A tryptophan flanked by tyrosine and methionine side chains lies on the sheet of the target, a YwqK family antitoxin from Bacteroidota. An 89-residue minibinder rests its second helix across this surface.

Target sequence: MTTAFIIALALGSIAQIKQSSEGIYLDENNNPFTGVYNEYYENGNIRIEMNLKSGIQDGYTNIYFVNGIKNEQRSYSDGLMNGTWITWNEMEVKLAEANYNKGQKNGKWYIWDEKGTLRYEMEYEDGAKIGIWKMYNESGELINEKEYTKRNK

Starting binder: MSEALKEYKEEAREKYRIEGNKVIVEKDGETYTRENGPFDIYEALIDAFDILKEENPDEDFSKNPEYLKVVGFKLAFEEMKKEAEEANQ

Predicted structure:
């Protein structure tokens, strides 16, 4: 018995999850999987933590850099982008905060630069531009503002 | 196409590729999948720059590095998406 074999056994069972041709996550018995699915880097740090319901993303999916810092937090409902999506860089600086409803841009959107300066504030409703849009320069000074109104019902 | 714009397009094609509706990202020697998120961010940035251009008609945005990066990445994504669609034919 080699050291490599013992190390593999010490890692325990790896969940046997596969995707169907339609993108549904299945367990080893070909049933839609419900639960948390994790993937790992070679160093053992978590890379992806995915919440699944009946084989479809539902709840949070967390994505990490190799050093364990969170890269992205995604929110899903019934397999659609829904709720808040956040992206960070390796220095834990928030780069983007985006909101979705049923797969469409919806709600407040914020974008920062790599130094953490807020550069854009935006708002969407069902993919359409609404609200007050603000743009800032590298020094954080407001350089433009535009208001959008909802389209007629 | 300006030299800077071509460089940003190439940078995007080195960082991302598209397979169907998925964006594949390589970072620190690892590969992971993002779905639609990067497209939406660059689309939102284009929307913002459209406003800035409308409100600042005298400014030469072809010399604005942030604008060129956003356009370059957006163009790269559009090209990669078209290539992925053609590969499925």
């Amino acid at each position: 018995m080699t050291t490599a074999f013992i190390i593999a056994l010490a890692l325990g069972s790896i969940a046997q999850i596969k995707q169907s041709s339609e993108g549904i996550y299945l367990d080893e018995n070909n049933n839609p999987f419900t639960g948390v699915y994790n993937e790992y880097y070679e160093n053992g740090n978590i890379r992806i933590e995915m919440n699944l319901k009946s084989g479809i993303q539902d709840g949070y999916t967390n994505i990490y850099f190799v050093n364990g810092i969170k890269n992205e937090q995604r929110s899903y409902s019934d397999g659609l982008m829904n709720g808040t999506w956040i992206t960070w860089n390796e220095m834990e600086v928030k780069l983007a905060e985006a909101n979705y409803n049923k797969g469409q841009k919806n709600g407040k959107w914020y974008i920062w630069d790599e130094k953490g300066t807020l550069r854009y504030e935006m708002e969407y409703e069902d993919g359409a531009k609404i609200g007050i849009w603000k743009m800032y320069n590298e020094s954080g000074e407001l350089i433009n503002e535009k208001e959008y109104t909802k389209r007629n019902k | 196409m300006s030299e800077a714009l071509k460089e940003y397009k190439e940078e995007a094609r080195e960082k991302y590729r598209i397979e169907g509706n998925k964006v594949i990202v390589e970072k620190d020697g690892e590969t992971y999948t993002r779905e639609n998120g990067p497209f939406d961010i660059y689309e939102a940035l284009i929307d913002a720059f459209d406003i800035l251009k409308e409100e600042n008609p005298d400014e030469d945005f072809s010399k604005n590095p942030e604008y060129l990066k956003v356009v370059g990445f957006k163009l790269a994504f559009e090209e990669m998406k078209k290539e992925a669609e053609e590969a499925n034919q």

Every interface here is a computer-generated model, and each effect on binding is predicted from such models, not measured. Substitutions are always in the binder, and each round is built on and compared with the best design so far.

## Round 1: E55D

E55D is predicted to improve binding and is kept. On helix 2, Glu55 simply rests against target Asn144. The shorter aspartate adds a hydrogen bond to it, as does the binder's neighboring Asn56, which plausibly explains the gain.

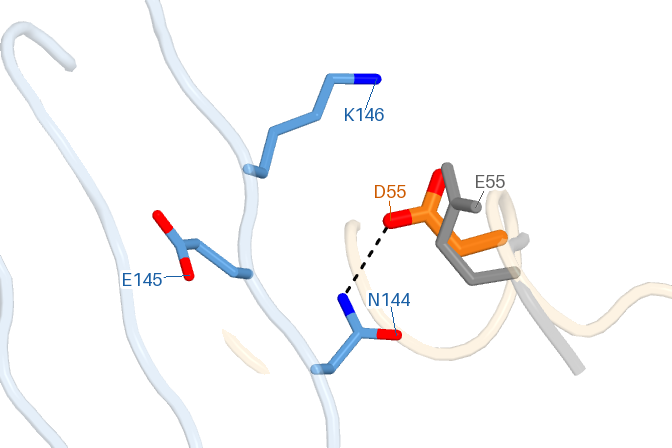
E55D, with the old side chain gray, the new one orange, and target Asn144, Glu145 and Lys146 blue. Each close-up shows one of several predicted models, with close polar atoms joined by dashes; only those that persist from model to model count as bonds in the text.

## Round 2: K22F and A44D

Together, K22F and A44D are predicted to impair binding severely. Position 22, on strand 2, loses only a glancing contact. Ala44 nestles against target Trp109, Met122 and Tyr124, whereas aspartate pairs with target Lys105 in a shifted pose, and binder Asp40 loses its hold on target Tyr100. A charge probably suits alanine's snug, nonpolar site poorly.

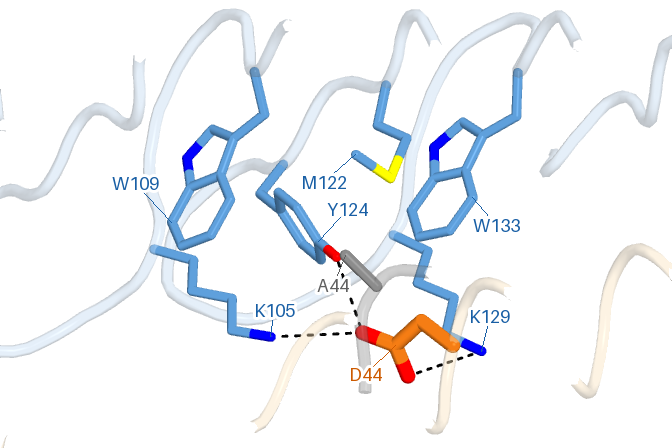
A44D among target Lys105, Trp109, Met122 and Tyr124.

## Round 3: E30D and D47Y

Combining E30D with D47Y is predicted to impair binding greatly. Position 30 has no lasting contact either way. Asp47 hydrogen-bonds to target Tyr124, but tyrosine bonds to target Lys129 instead, and the binder sits differently, perhaps to accommodate the ring.

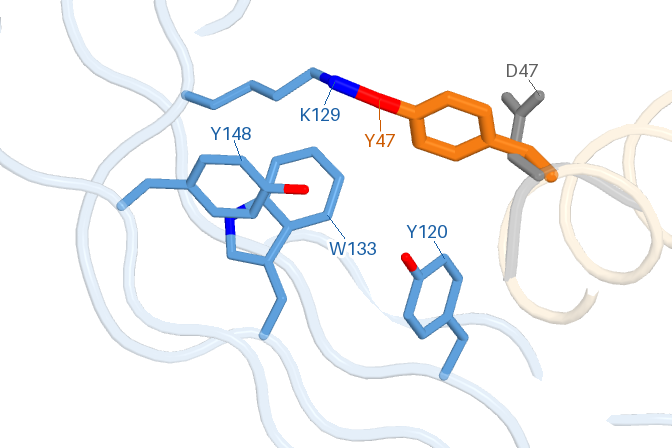
D47Y near target Lys129 and Trp133, with the old binder overlaid on the new pose.

## Round 4: Y32W

Y32W leaves predicted binding about the same. On strand 3, tryptophan reaches target Arg47 where tyrosine had no stable partner, but the contact brings no clear benefit, and Tyr32 stays.

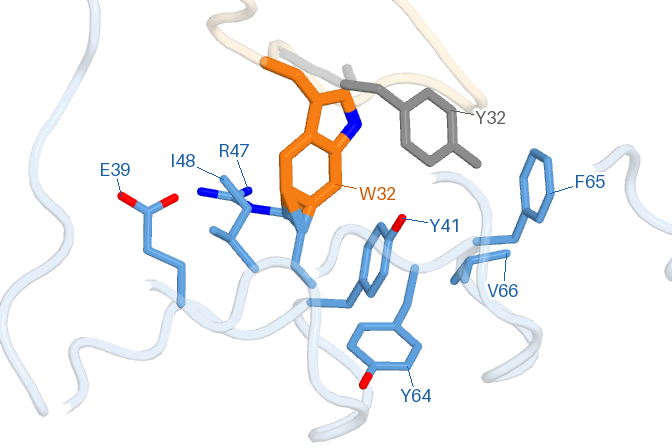
Y32W near target Tyr41, Arg47 and Ile48.

## Round 5: L45M

L45M is predicted to make little difference and is set aside. Methionine, like leucine, lies against target Ile111 and Tyr120, suggesting that this patch accepts either aliphatic chain. Contacts elsewhere are both gained and lost.

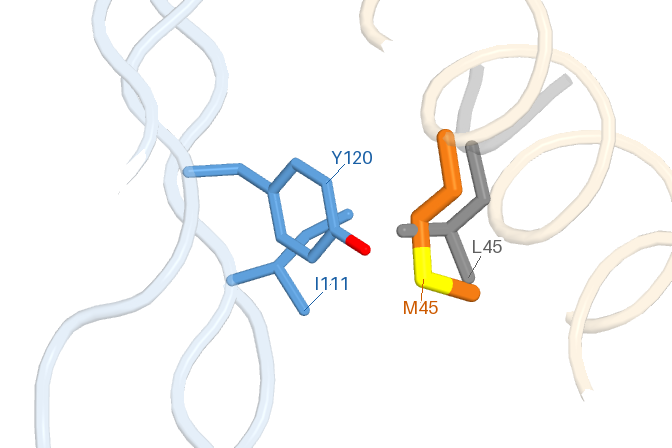
L45M beside target Ile111 and Tyr120.

## Round 6: N36A and D55A

The pair N36A and D55A is predicted to impair binding. Asn36 only grazed target Met81, but Ala55 cannot keep the side-chain hydrogen bond to target Asn144. The bond from binder Asn56 also disappears as the pose shifts. Losing both bonds from round 1 is a likely cause.

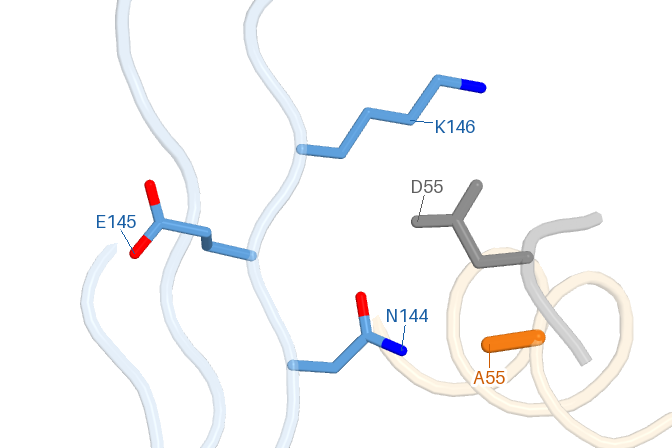
D55A beside target Asn144, Glu145 and Lys146.

## Round 7: I41G and L52F

I41G with L52F is predicted to impair binding sharply. Ile41 covered target Trp109, and Leu52 met target Met135 and Asn144. The variant cannot be placed reliably on the target, so no new contacts are available to explain the result.

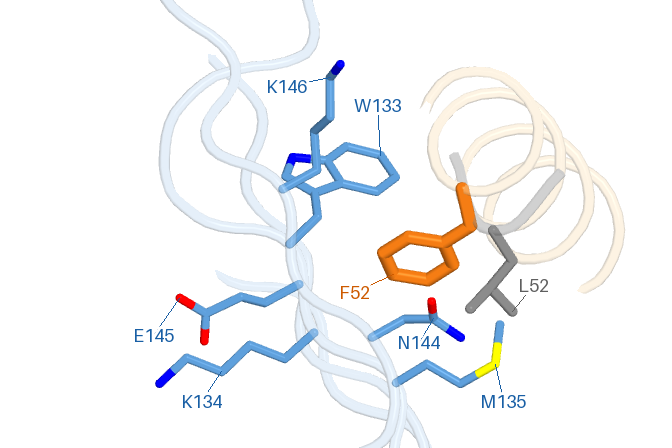
L52F near target Met135 and Asn144.

## Round 8: D40N

With D40N, predicted binding hardly changes, and Asp40 stays. Asparagine preserves the hydrogen bond to target Tyr100 while losing contact with target Lys105 and Trp109. In this setting the charge appears dispensable.

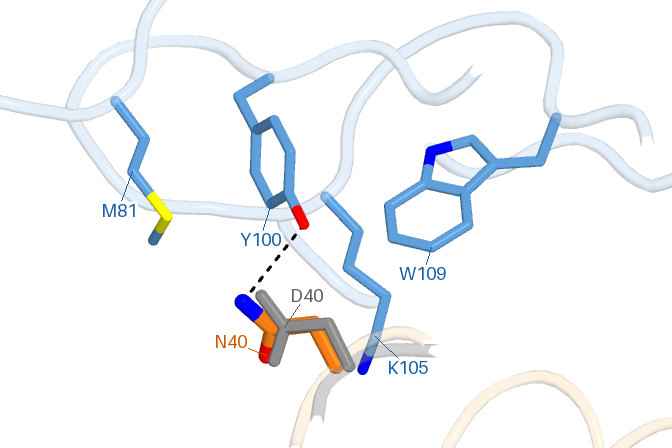
D40N beside target Tyr100, Lys105 and Trp109.

## Round 9: R34Y and I41H

R34Y and I41H are predicted to improve binding, and both carry forward. Arg34 has no consistent partner at this stage, whereas tyrosine hydrogen-bonds to target Asn71. His41 only brushes target Trp109, where isoleucine sat closely, and binder Ala48 gains contact with target Trp133. The new strand 3 attachment may help, but neither substitution is tested alone.

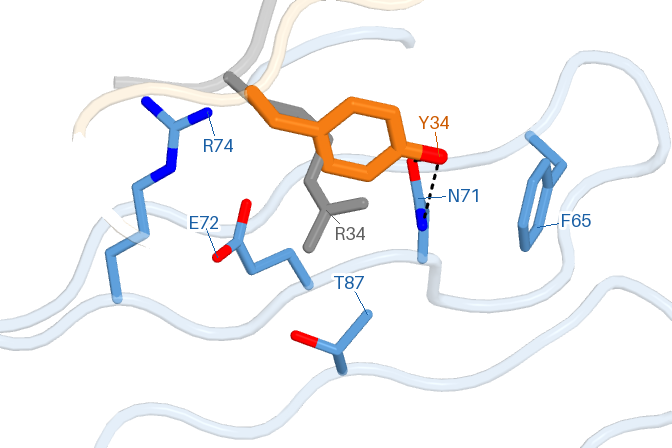
R34Y near target Asn71, Glu72 and Arg74.

## Round 10: D40W and I51Y

D40W plus I51Y is predicted to impair binding heavily. Trp40 gives up the hydrogen bond to target Tyr100, and Tyr51 leaves target Trp133 while bonding to the backbone of target Glu145. Between them, binder Glu43 loses its salt bridge and Ala44 part of its packing. The two large rings may keep the helix from seating.

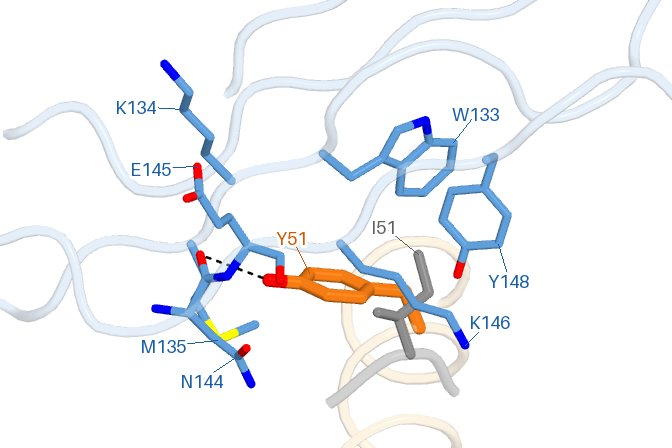
I51Y among target Trp133, Met135, Glu145 and Tyr148.

## Round 11: D40N

D40N, now alongside Tyr34 and His41, is predicted to impair binding severely. This time asparagine holds none of aspartate's contacts, including the bond to target Tyr100, and binder Ala48 parts from target Trp133. Compare round 8: a substitution tolerated in one sequence can be costly in a close relative.

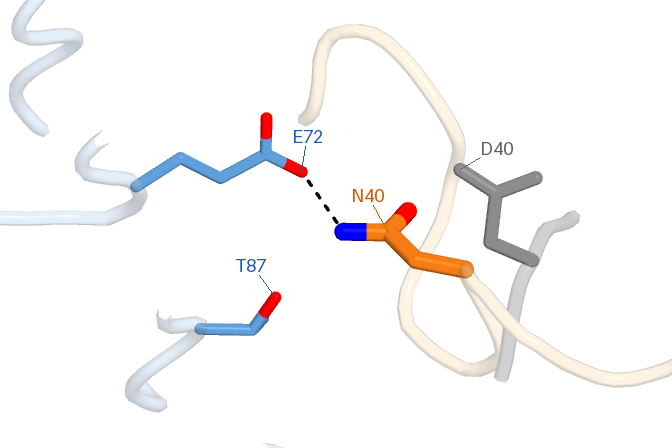
D40N with target Glu72 and Thr87, the old binder overlaid on the new pose.

## Round 12: E30D and Y34W

E30D and Y34W are jointly predicted to impair binding. Asp30 trades contact with target Val66 for salt bridges to target Arg47 and Arg74, but Trp34 loses tyrosine's bond to target Asn71 and finds no replacement. Binder Tyr32 and Ala48 also lose packing. The new charge pairs apparently cannot compensate.

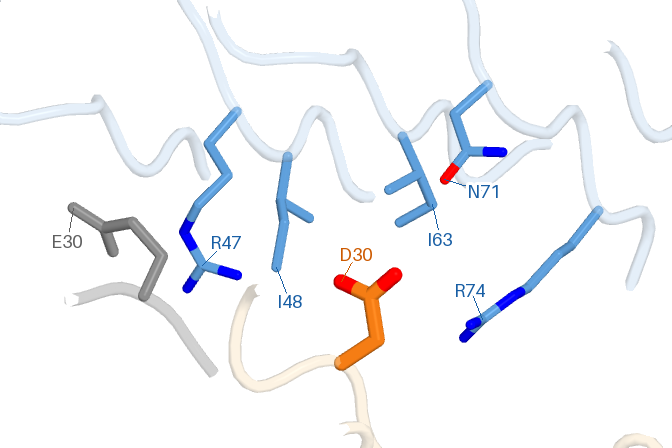
E30D near target Arg47, Ile63 and Arg74, with the old binder overlaid on the new pose.

## Round 13: K74F

K74F has essentially no predicted effect and is not kept. Neither lysine nor phenylalanine engages the target from this helix 3 position, consistent with the neutral result.

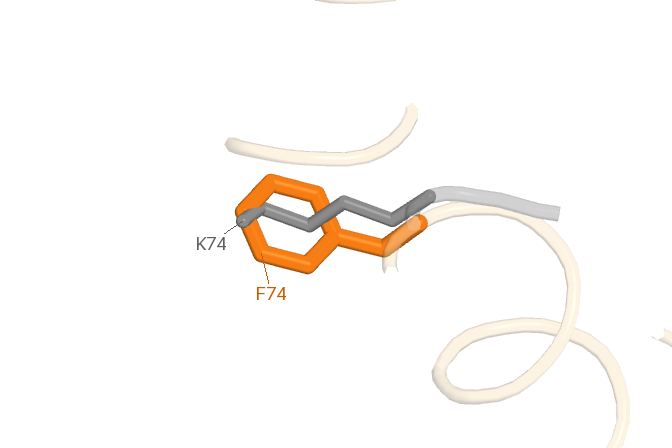
K74F, with no target residue close enough to draw.

## Round 14: Y32W and F49Y

Y32W paired with F49Y is predicted to improve binding, and both are kept. Position 32 moves from target Phe65 and Val66 to target Arg47, Ile48 and Ile63. Phe49 only skimmed target Tyr120, while tyrosine, with its added hydroxyl, hydrogen-bonds to it. Binder Glu30 and Thr31 engage target Arg47, and binder Tyr34 switches its bond to target Glu72. Since Y32W alone was neutral on an earlier design, the gain may depend on Tyr49 or on the combination.

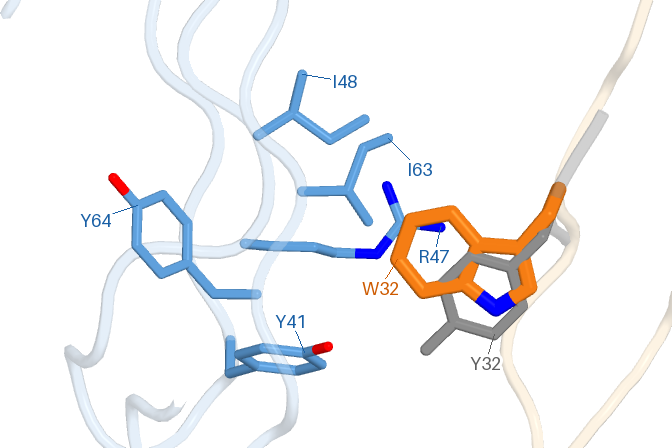
Y32W against target Arg47, Ile48 and Ile63, with the old binder overlaid on the new pose.

## Round 15: E30Y and D40H

After E30Y and D40H, predicted binding stays roughly level, so neither is adopted. Tyr30 exchanges a salt bridge with target Arg47 for a bond to the backbone of target Glu42. His40 reproduces aspartate's contacts, including the hydrogen bond to target Tyr100, suggesting that this bond matters more than the charge.

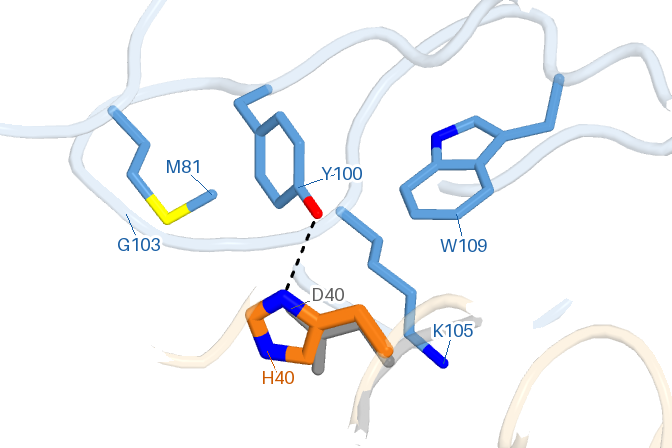
D40H beside target Tyr100, Lys105 and Trp109.

## Round 16: E66R

E66R is predicted to impair binding greatly. Glu66, on helix 3, forms a salt bridge with target Arg119. Arginine puts two positive charges together instead, so attraction probably becomes repulsion.

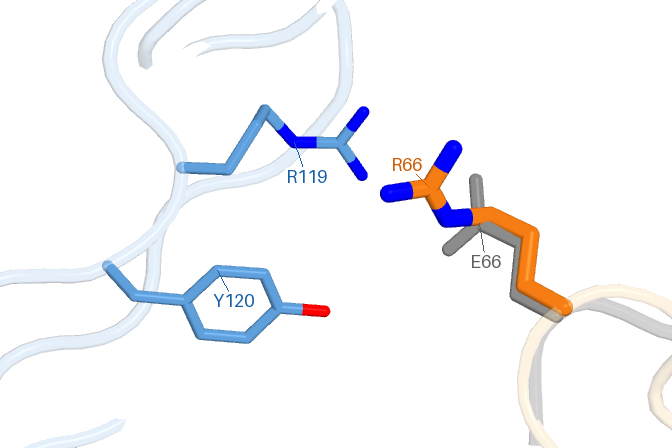
E66R near target Arg119 and Tyr120.

## Round 17: L45F and I51Q

Introducing L45F and I51Q is predicted to impair binding steeply. Phe45 keeps target Ile111 but loses target Tyr120. Gln51 abandons target Trp133 and Met135, hydrogen-bonding to target Lys129 and Tyr148 as the pose shifts. Polar bonds seem a poor exchange for fitted nonpolar packing, though either substitution could be responsible.

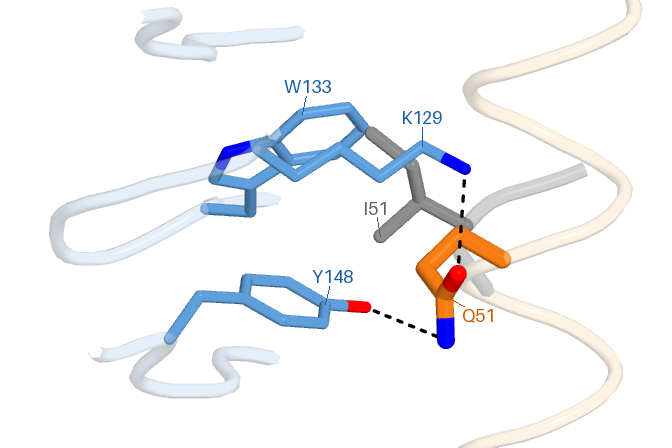
I51Q near target Lys129, Trp133 and Tyr148, with the old binder overlaid on the new pose.

## Round 18: N36H

N36H is predicted to leave binding much as it is, and Asn36 remains. Histidine turns a faint touch on target Met81 into packing and bonds to the backbone of target Gly103. The contacts do not explain why no gain follows.

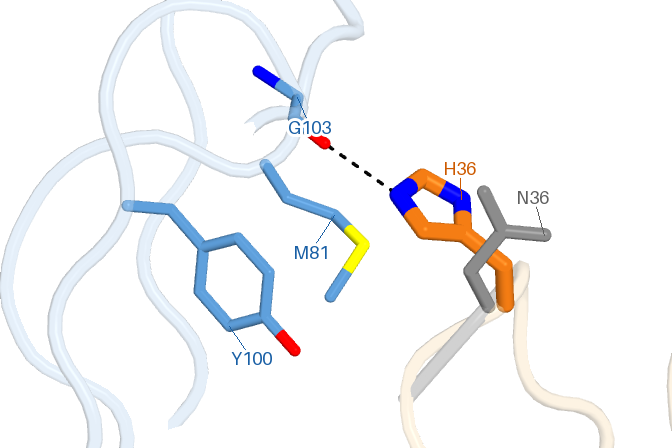
N36H beside target Met81, Tyr100 and Gly103.

## What the target wants

The best design overall comes from round 14 and carries Y32W, R34Y, I41H, F49Y and E55D. It is predicted to bind far better than the start, with a confidently modeled interface.

Final binder: MSEALKEYKEEAREKYRIEGNKVIVEKDGETWTYENGPFDHYEALIDAYDILKEDNPDEDFSKNPEYLKVVGFKLAFEEMKKEAEEANQ

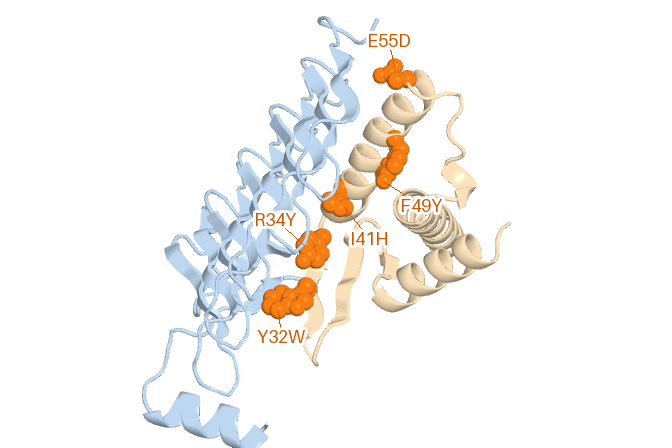
The final complex, with the target pale blue, the binder pale orange and the substituted side chains as orange spheres.

The predictions favor a helix 2 with compact nonpolar side chains: alanines at 44 and 48, leucine or methionine at 45, Ile51 and Leu52. These cover the target's Trp109, Ile111, Tyr120, Trp133 and Met135.

Around that core, they favor hydrogen bonds from binder Asp40 to target Tyr100, Asp47 to target Tyr124, Tyr49 to target Tyr120 and Asp55 to target Asn144. Binder glutamates at 43, 54 and 66 meet the target's Lys105, Lys146 and Arg119. On strand 3, binder Trp32 and Tyr34 extend the interface to target Arg47 and Glu72.

The models disfavor a positive charge at binder position 66 and substitutions at 40 that lose the hydrogen bond. Paired substitutions also warn, less directly, against charge at 44, glycine at 41, alanine at 55, tryptophan at 34, glutamine at 51, and aromatic rings at 45, 47, 51 or 52.